The starting design is an 86-residue helical minibinder set against a four helix bundle protein from an Actinomycetota bacterium.

Target sequence: MATARYKDSDLVLALTQVAQISSGLLSVAKYDSLRTVDQPSSALIVQRMGSWGAALTAAGLASNQSSRSYRRKFEPADAVRWTKKYLATTAKPSYQEFSQWLQQQPDAPSAQTCRNLAGSWQALIKKAKN

Starting binder sequence: SEEFFDSITDGYADWFARNPPDEEEIEKFKLSGEEVEDIIKELYEKNPEMREIIELLASGDLTDEQEDELFSELFKEIIAVREERQ

Structure prediction before any mutation:
Amino acid sequence: MATARYKDSDLVLALTQVAQISSGLLSVAKYDSLRTVDQPSSALIVQRMGSWGAALTAAGLASNQSSRSYRRKFEPADAVRWTKKYLATTAKPSYQEFSQWLQQQPDAPSAQTCRNLAGSWQALIKKAKN
Amino acid sequence: SEEFFDSITDGYADWFARNPPDEEEIEKFKLSGEEVEDIIKELYEKNPEMREIIELLASGDLTDEQEDELFSELFKEIIAVREERQ
Repeated sequence: MATARYKDSDLVLALTQVAQISSGLLSVAKYDSLRTVDQPSSALIVQRMGSWGAALTAAGLASNQSSRSYRRKFEPADAVRWTKKYLATTAKPSYQEFSQWLQQQPDAPSAQTCRNLAGSWQALIKKAKN
Repeated sequence: SEEFFDSITDGYADWFARNPPDEEEIEKFKLSGEEVEDIIKELYEKNPEMREIIELLASGDLTDEQEDELFSELFKEIIAVREERQ
């Protein structure tokens, strides 16, 4: 039986070698553009390691990616909580004003995020007024 | 920005690994990350429907199921563009 061409340590080594000759966060596109024929493809790395973010973490490299569940920063209750804060500031709420107000708040979700989490603007308002 | 497209390309690579085509078709549909990103940029510039999908994928507002569905739509268009280029 032929042995696997790359061990997991070979994948990590390839990532660190390419990172040394690139700038900024190492993306799949940058890696594939810089790698040599002797280094594994990004597709193999992702397949073996589960995700591009997991591969970068294993190599000790910076990553903007998190797990899918971690990337969803806000839950339905958060959307309602932020909308309640907005409603306390105005007697005549509107979706456009809500969006502008959220943009001024640190660490706040977008208005579109809030609307999607509640299903609609009307549903969001109804939930926030309870 | 370059980080915008890099992020989408990274997510596509993750999606493809979760949703591999059949063994017989893998080489047909496998593209380098560089080629994928180039096609995504073209779709973003030239295709308003795909631009909306790409922006939604970048937003972080999606359920896992919505994200997978949109990457499936993007996949179909990426393959179509590659076939046009050949």

The structures and binding effects described here are computed estimates, not laboratory measurements.

The binder's first helix lies along the target, with D6 hydrogen bonding to target S27, A13 against target V28, and D10 and D14 bonding to the backbone of target V28 and W52. The start of binder helix 3 meets target A29, D32 and S33, while acidic residues in helix 5 form salt bridges with target R68 and R72. This design is the first running best.

The first mutant combines S7→F and G11→K in helix 1 with I26→V in helix 2, all at positions without steady target contact. Predicted binding is stronger, and the mutant becomes the running best. The binder shifts, bringing F7 against target S69 and Y70 and binder F4 against Y70 too. K11 grazes target R68, and V26 stays clear. Aromatic rings covering the tyrosine are a plausible source of the gain, though no mutation is tested separately.

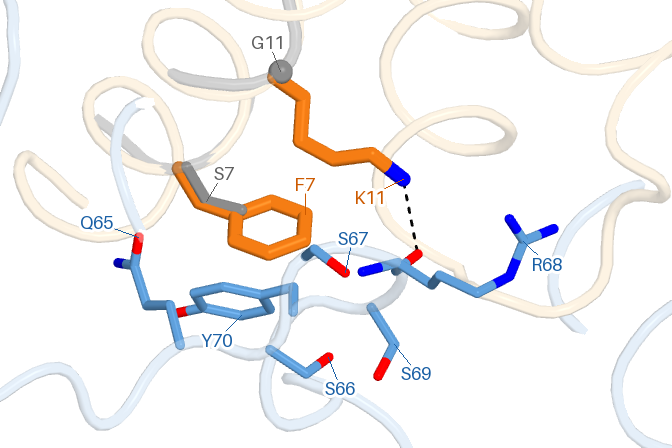
S7→F and G11→K beside target Q65 to Y70, with old side chains gray, new ones orange and target residues blue. Throughout, dashed lines are the polar contacts of just the one model drawn; the text goes by what most predictions agree on, which may be fewer bonds.

P20→S alters a binder loop residue that has no lasting contact with the target. The mutant ranks far worse, and the model cannot place it reliably. Proline restricts the backbone, so it may hold the turn after helix 1 in a shape that serine cannot maintain.

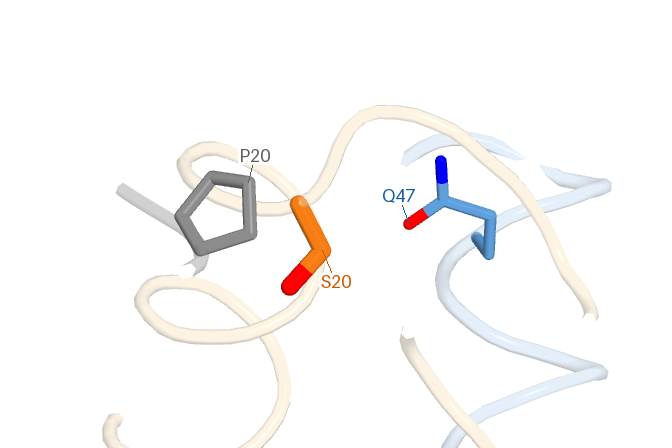
P20→S, shown with target Q47.

Next come E34→A, where the helix 3 glutamate rests on target S33, and E69→K, away from the interface in helix 5. This pair scores above the running best and is carried forward. A34 only brushes target A29, D32 and S33, K69 makes no contact, and binder K30 leaves target A43. Removing a negative charge near target D32 may help, as may the overall change in charge.

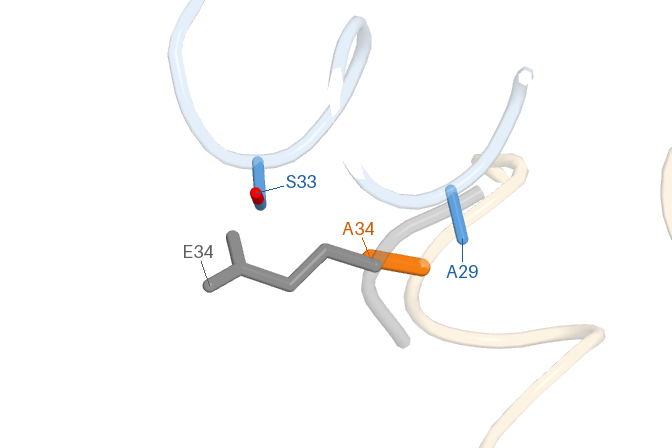
E34→A beside target A29 and S33.

F75→H replaces a helix 5 phenylalanine that does not engage the target. Predicted binding is reduced. The histidine makes no contact either, so the interface offers no explanation; a more polar ring may support the binder's own fold less well.

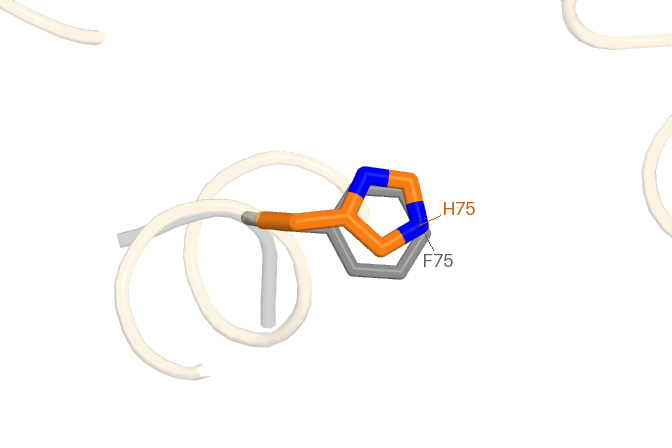
F75→H, with no target residue near enough to draw.

In A13→L, the residue exchanged is the helix 1 alanine lying against target V28. The mutant scores far below the running best and has no dependable docked position. A methyl group probably matches this spot closely, whereas a branched leucine would push the surfaces apart.

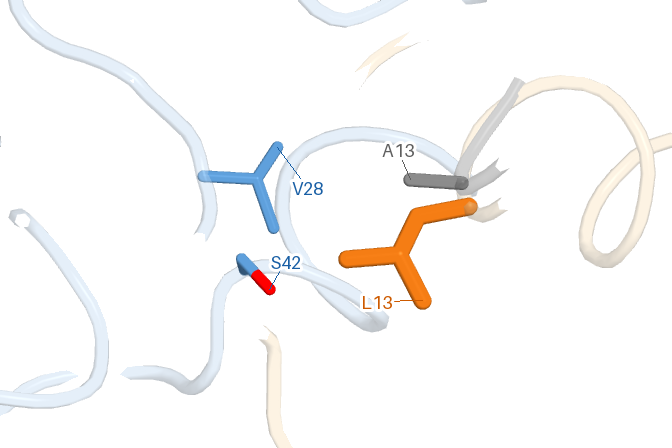
A13→L, overlaid on the earlier pose, with target V28 and S42.

The following mutant carries G33→S and E52→D. Binder G33 makes a backbone hydrogen bond to target D32, and E52, in helix 4, lies against target Q112. Predicted binding is much weaker. The serine keeps the backbone bond, touches target V28 and adds hydrogen bonds to target D32 and S42, but binder S32 loses its contact with D32, and the shorter D52 no longer reaches the target. Either mutation could be responsible, and added hydrogen bonds evidently do not guarantee a better design.

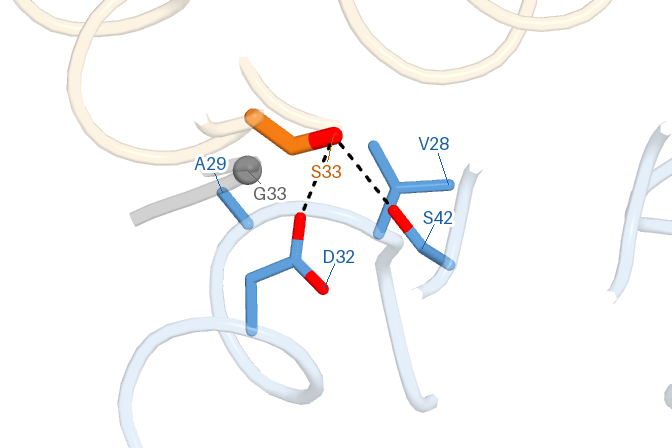
G33→S among target V28, A29, D32 and S42.

D14→G and A58→G introduce glycines into helices 1 and 4. D14 touches target S51 and bonds to the backbone of target W52, while A58 shares a backbone hydrogen bond with target Y70. The result ranks far worse, with no trustworthy placement. Losing the aspartate removes a polar anchor, and glycine tends to loosen helices, so both changes may contribute.

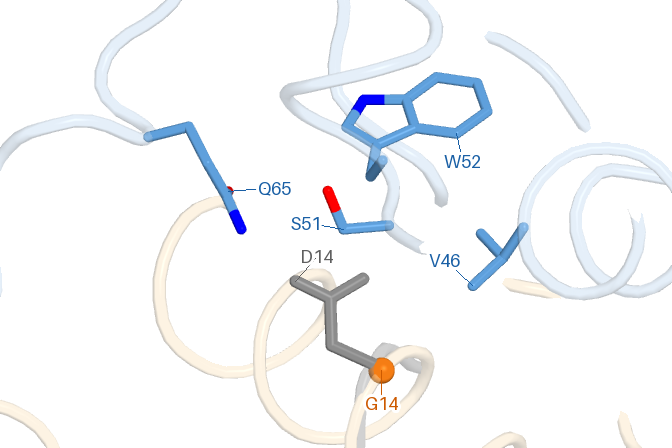
D14→G, overlaid on the earlier pose, with target V46, S51, W52 and Q65.

D6→H, D14→I and G33→W change the binder residues that hydrogen bond to target S27, W52 and D32, respectively. Predicted binding is greatly reduced, and the model settles on no convincing complex. Isoleucine cannot reproduce the aspartate's bond, and tryptophan demands far more room than glycine, but the individual effects cannot be separated.

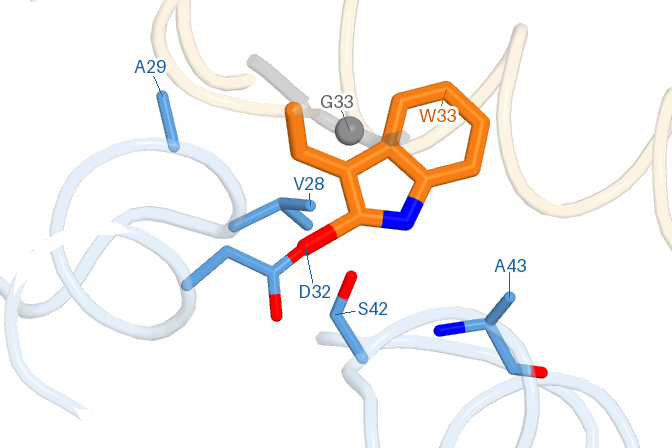
G33→W with target V28, A29, D32, S42 and A43.

Another mutant joins F7→Y, A17→I and D61→L. Binder F7 covers target S69 and Y70, A17 touches target V46, and the loop residue D61 forms a salt bridge with target R72. It scores below the running best. Y7 keeps the ring contacts and bonds to the backbone of target S67 to S69, I17 extends to target Q47, and binder L61 and L56 meet target N116 and Q112. The lost salt bridge, or the cost of burying a hydroxyl, may outweigh these additions.

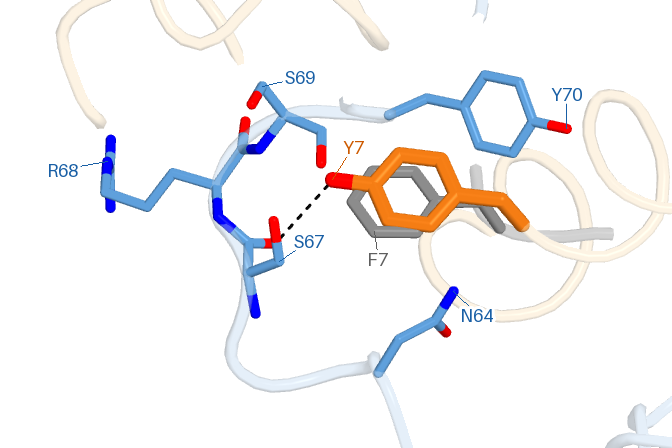
F7→Y beside target N64 and S67 to Y70.

F4→E replaces a helix 1 ring that leans on target Y70, and it comes with P48→E, at a helix 4 position without target contact. This mutant ranks much worse. E4 merely skims target R68, and E48 stays clear. The binder moves, S1 loses its hydrogen bond to target Y70, and F7 abandons target S69 and Y70 for R68. The aromatic cluster seems to depend on F4, although losing the proline may also matter.

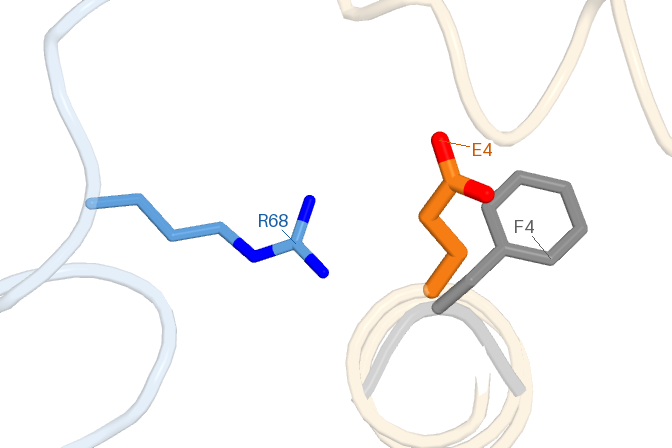
F4→E near target R68, with the old binder overlaid on the new pose.

A34→L, E55→A and G60→R are tried together. Binder A34 lightly touches target A29, D32 and S33, E55 makes no steady contact, and G60 grazes target R68 and S69. Predicted binding is weaker. L34 settles on target S33, A55 remains clear, and R60 brushes target R71 and R72. The pose shifts, taking binder S1 and F4 off target Y70 and placing binder K11 and R18 near target R71 and R68. Repulsion between positive charges is a likely contributor.

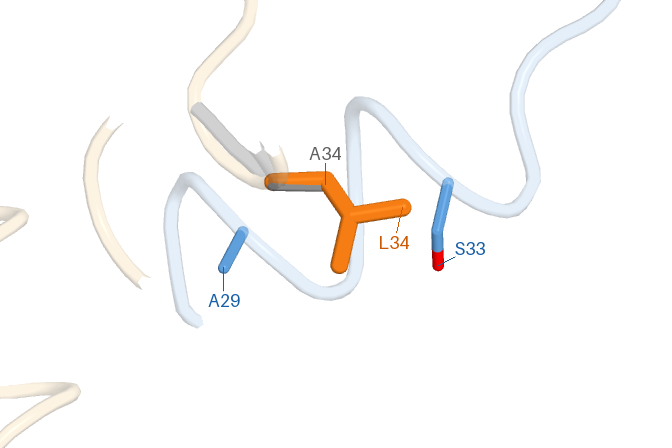
A34→L beside target A29 and S33, with the old binder overlaid on the new pose.

S1→G and A13→G remove the binder side chains that bond to target Y70 and rest on target V28. The pair scores far below the running best, and its docking is uncertain. Together with the leucine result, this suggests that position 13 needs something of alanine's size, though the loss of S1 could share the blame.

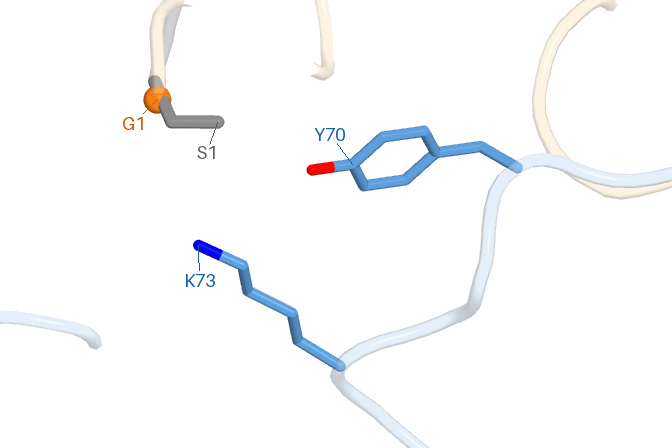
S1→G, overlaid on the earlier pose, with target Y70 and K73.

In helix 4, E55→D shortens a residue with no steady contact, and L56→F enlarges one that just reaches target N116. Predicted binding is essentially unchanged, and the running best stays. Neither new side chain engages the target, so these positions appear peripheral.

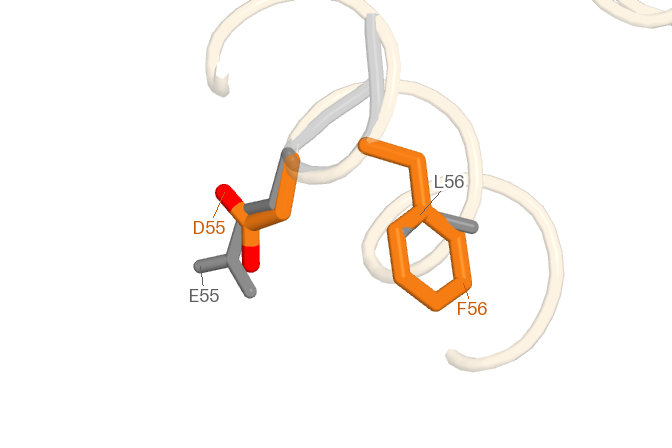
L56→F and E55→D, with no target residue near enough to draw.

E37→W acts alone on a helix 3 glutamate that lies against target A29. The mutant ranks better and becomes the running best. Tryptophan touches the same alanine, so the gain probably reflects a better match: a broad, largely nonpolar ring suits a methyl group better than a charged side chain does. It also removes an acid from the vicinity of target D32.

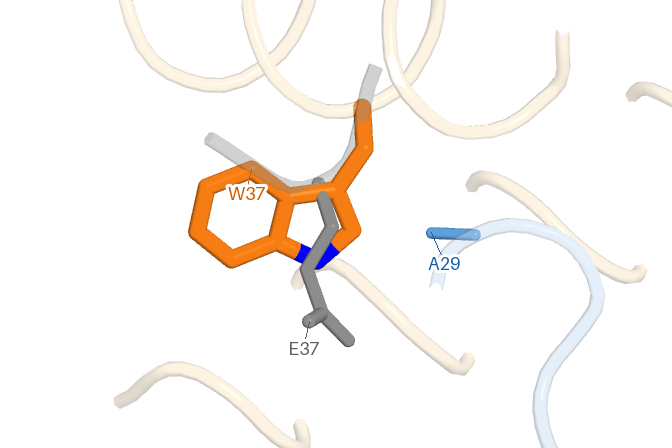
E37→W beside target A29.

L57→I rearranges a helix 4 side chain in faint contact with target R68. The mutant ranks about level with the running best and is not kept. Isoleucine makes the same faint contact, and binder F4 picks up target R72, to no evident benefit. The similar size and chemistry of the two side chains probably explain the tolerance.

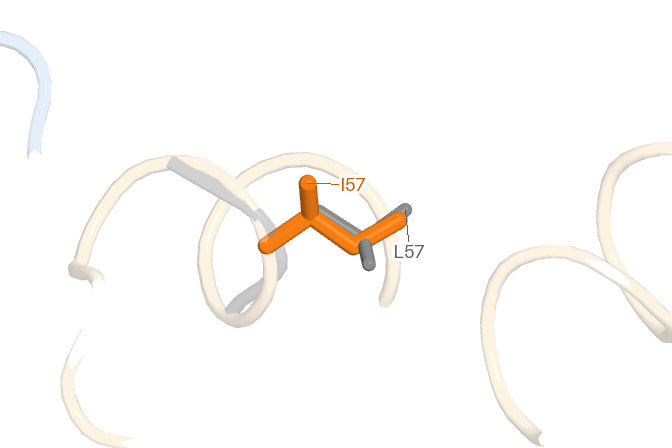
L57→I, with no target residue near enough to draw.

F7→I exchanges the binder ring on target S69 and Y70 for a branched aliphatic group. Predicted binding is reduced. I7 only grazes target N64, the binder shifts, and A58 loses its backbone bond to target Y70. This single mutation suggests that being hydrophobic is not enough here, and that the flat ring helps hold the target loop against the binder.

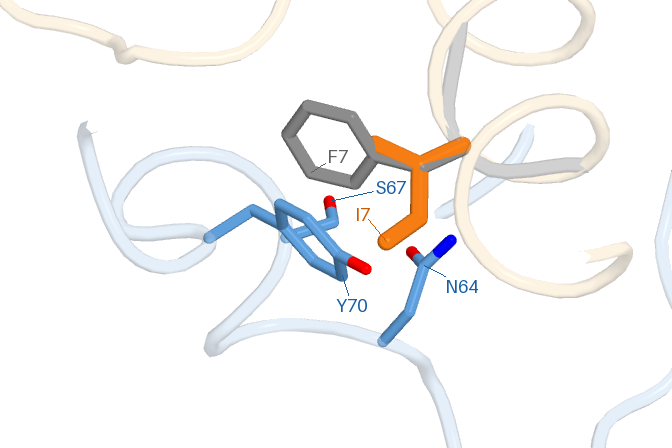
F7→I with target N64, S67 and Y70, the old binder overlaid on the new pose.

F4→Y and G33→F alter the binder's ring on target Y70 and its glycine bonded to target D32. The combination scores below the running best. Y4 loses steady contact, and binder S1 also releases target Y70. F33 keeps the backbone bond and reaches target V28, S42 and A43, while binder T9 gains V28. As with serine at position 33, however, binder S32 leaves target D32. A side chain can evidently fit here but may displace the adjoining loop; the loss at Y70 is an equally possible cause.

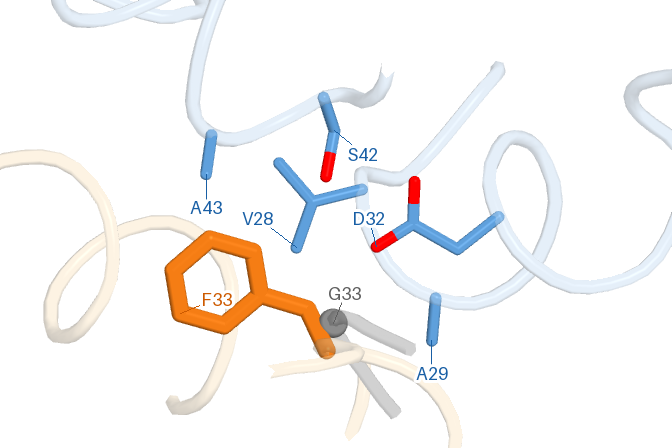
G33→F among target V28, A29, D32, S42 and A43.

F7→Y returns alongside A34→E, at binder positions that touch target S69 and Y70, and target S33, respectively. The mutant ranks worse. In a shifted pose, Y7 retains only target Y70, E34 rests on target S33, and binder S32 loses target D32. Restoring an acid near D32 may be unfavorable, though the tyrosine could also be the cause.

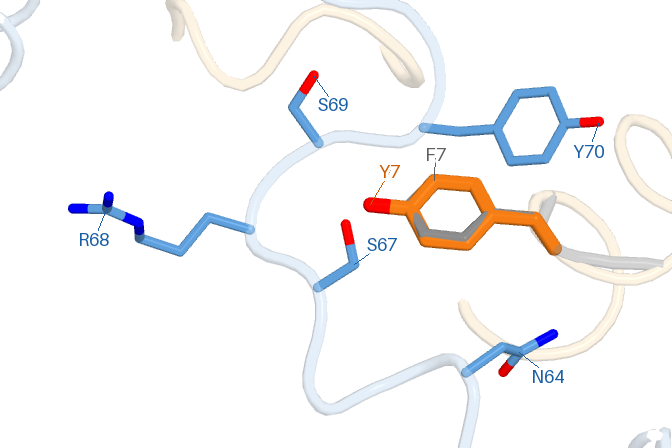
F7→Y with target N64 and S67 to Y70, the old binder overlaid on the new pose.

The overall best design carries S7→F, G11→K, I26→V, E34→A, E37→W and E69→K. It ranks far above the start, and its interface is predicted with confidence.

Final binder sequence: SEEFFDFITDKYADWFARNPPDEEEVEKFKLSGAEVWDIIKELYEKNPEMREIIELLASGDLTDEQEDKLFSELFKEIIAVREERQ

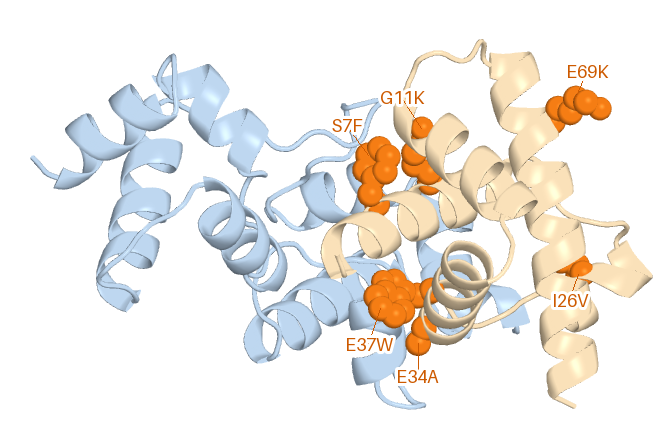
The final complex, with the target pale blue, the binder pale orange and side chains that differ from the start as orange spheres.

Against this target, the predictions favor nonpolar cover for Y70 and A29, with polar anchors between them. Binder F4 and F7 supply the rings at target Y70, supported by hydrogen bonds from S1 and the backbone of A58, and binder W37 covers target A29. Binder D6, D10 and D14 bond to target S27 and the backbone of V28 and W52, while D64 pairs with target R68. Small residues appear best at binder positions 13, 33 and 34, beside target V28, D32 and S33, although only alanine 13 is supported by a single mutation.

The predictions argue against replacing the phenylalanines at 4 and 7, enlarging A13 or giving up D14. More tentatively, they discourage extra positive charge near the target's arginine-rich loop and extra negative charge near target D32. They also favor keeping binder P20 and F75, which do not touch the target but may preserve the shape that presents the interface.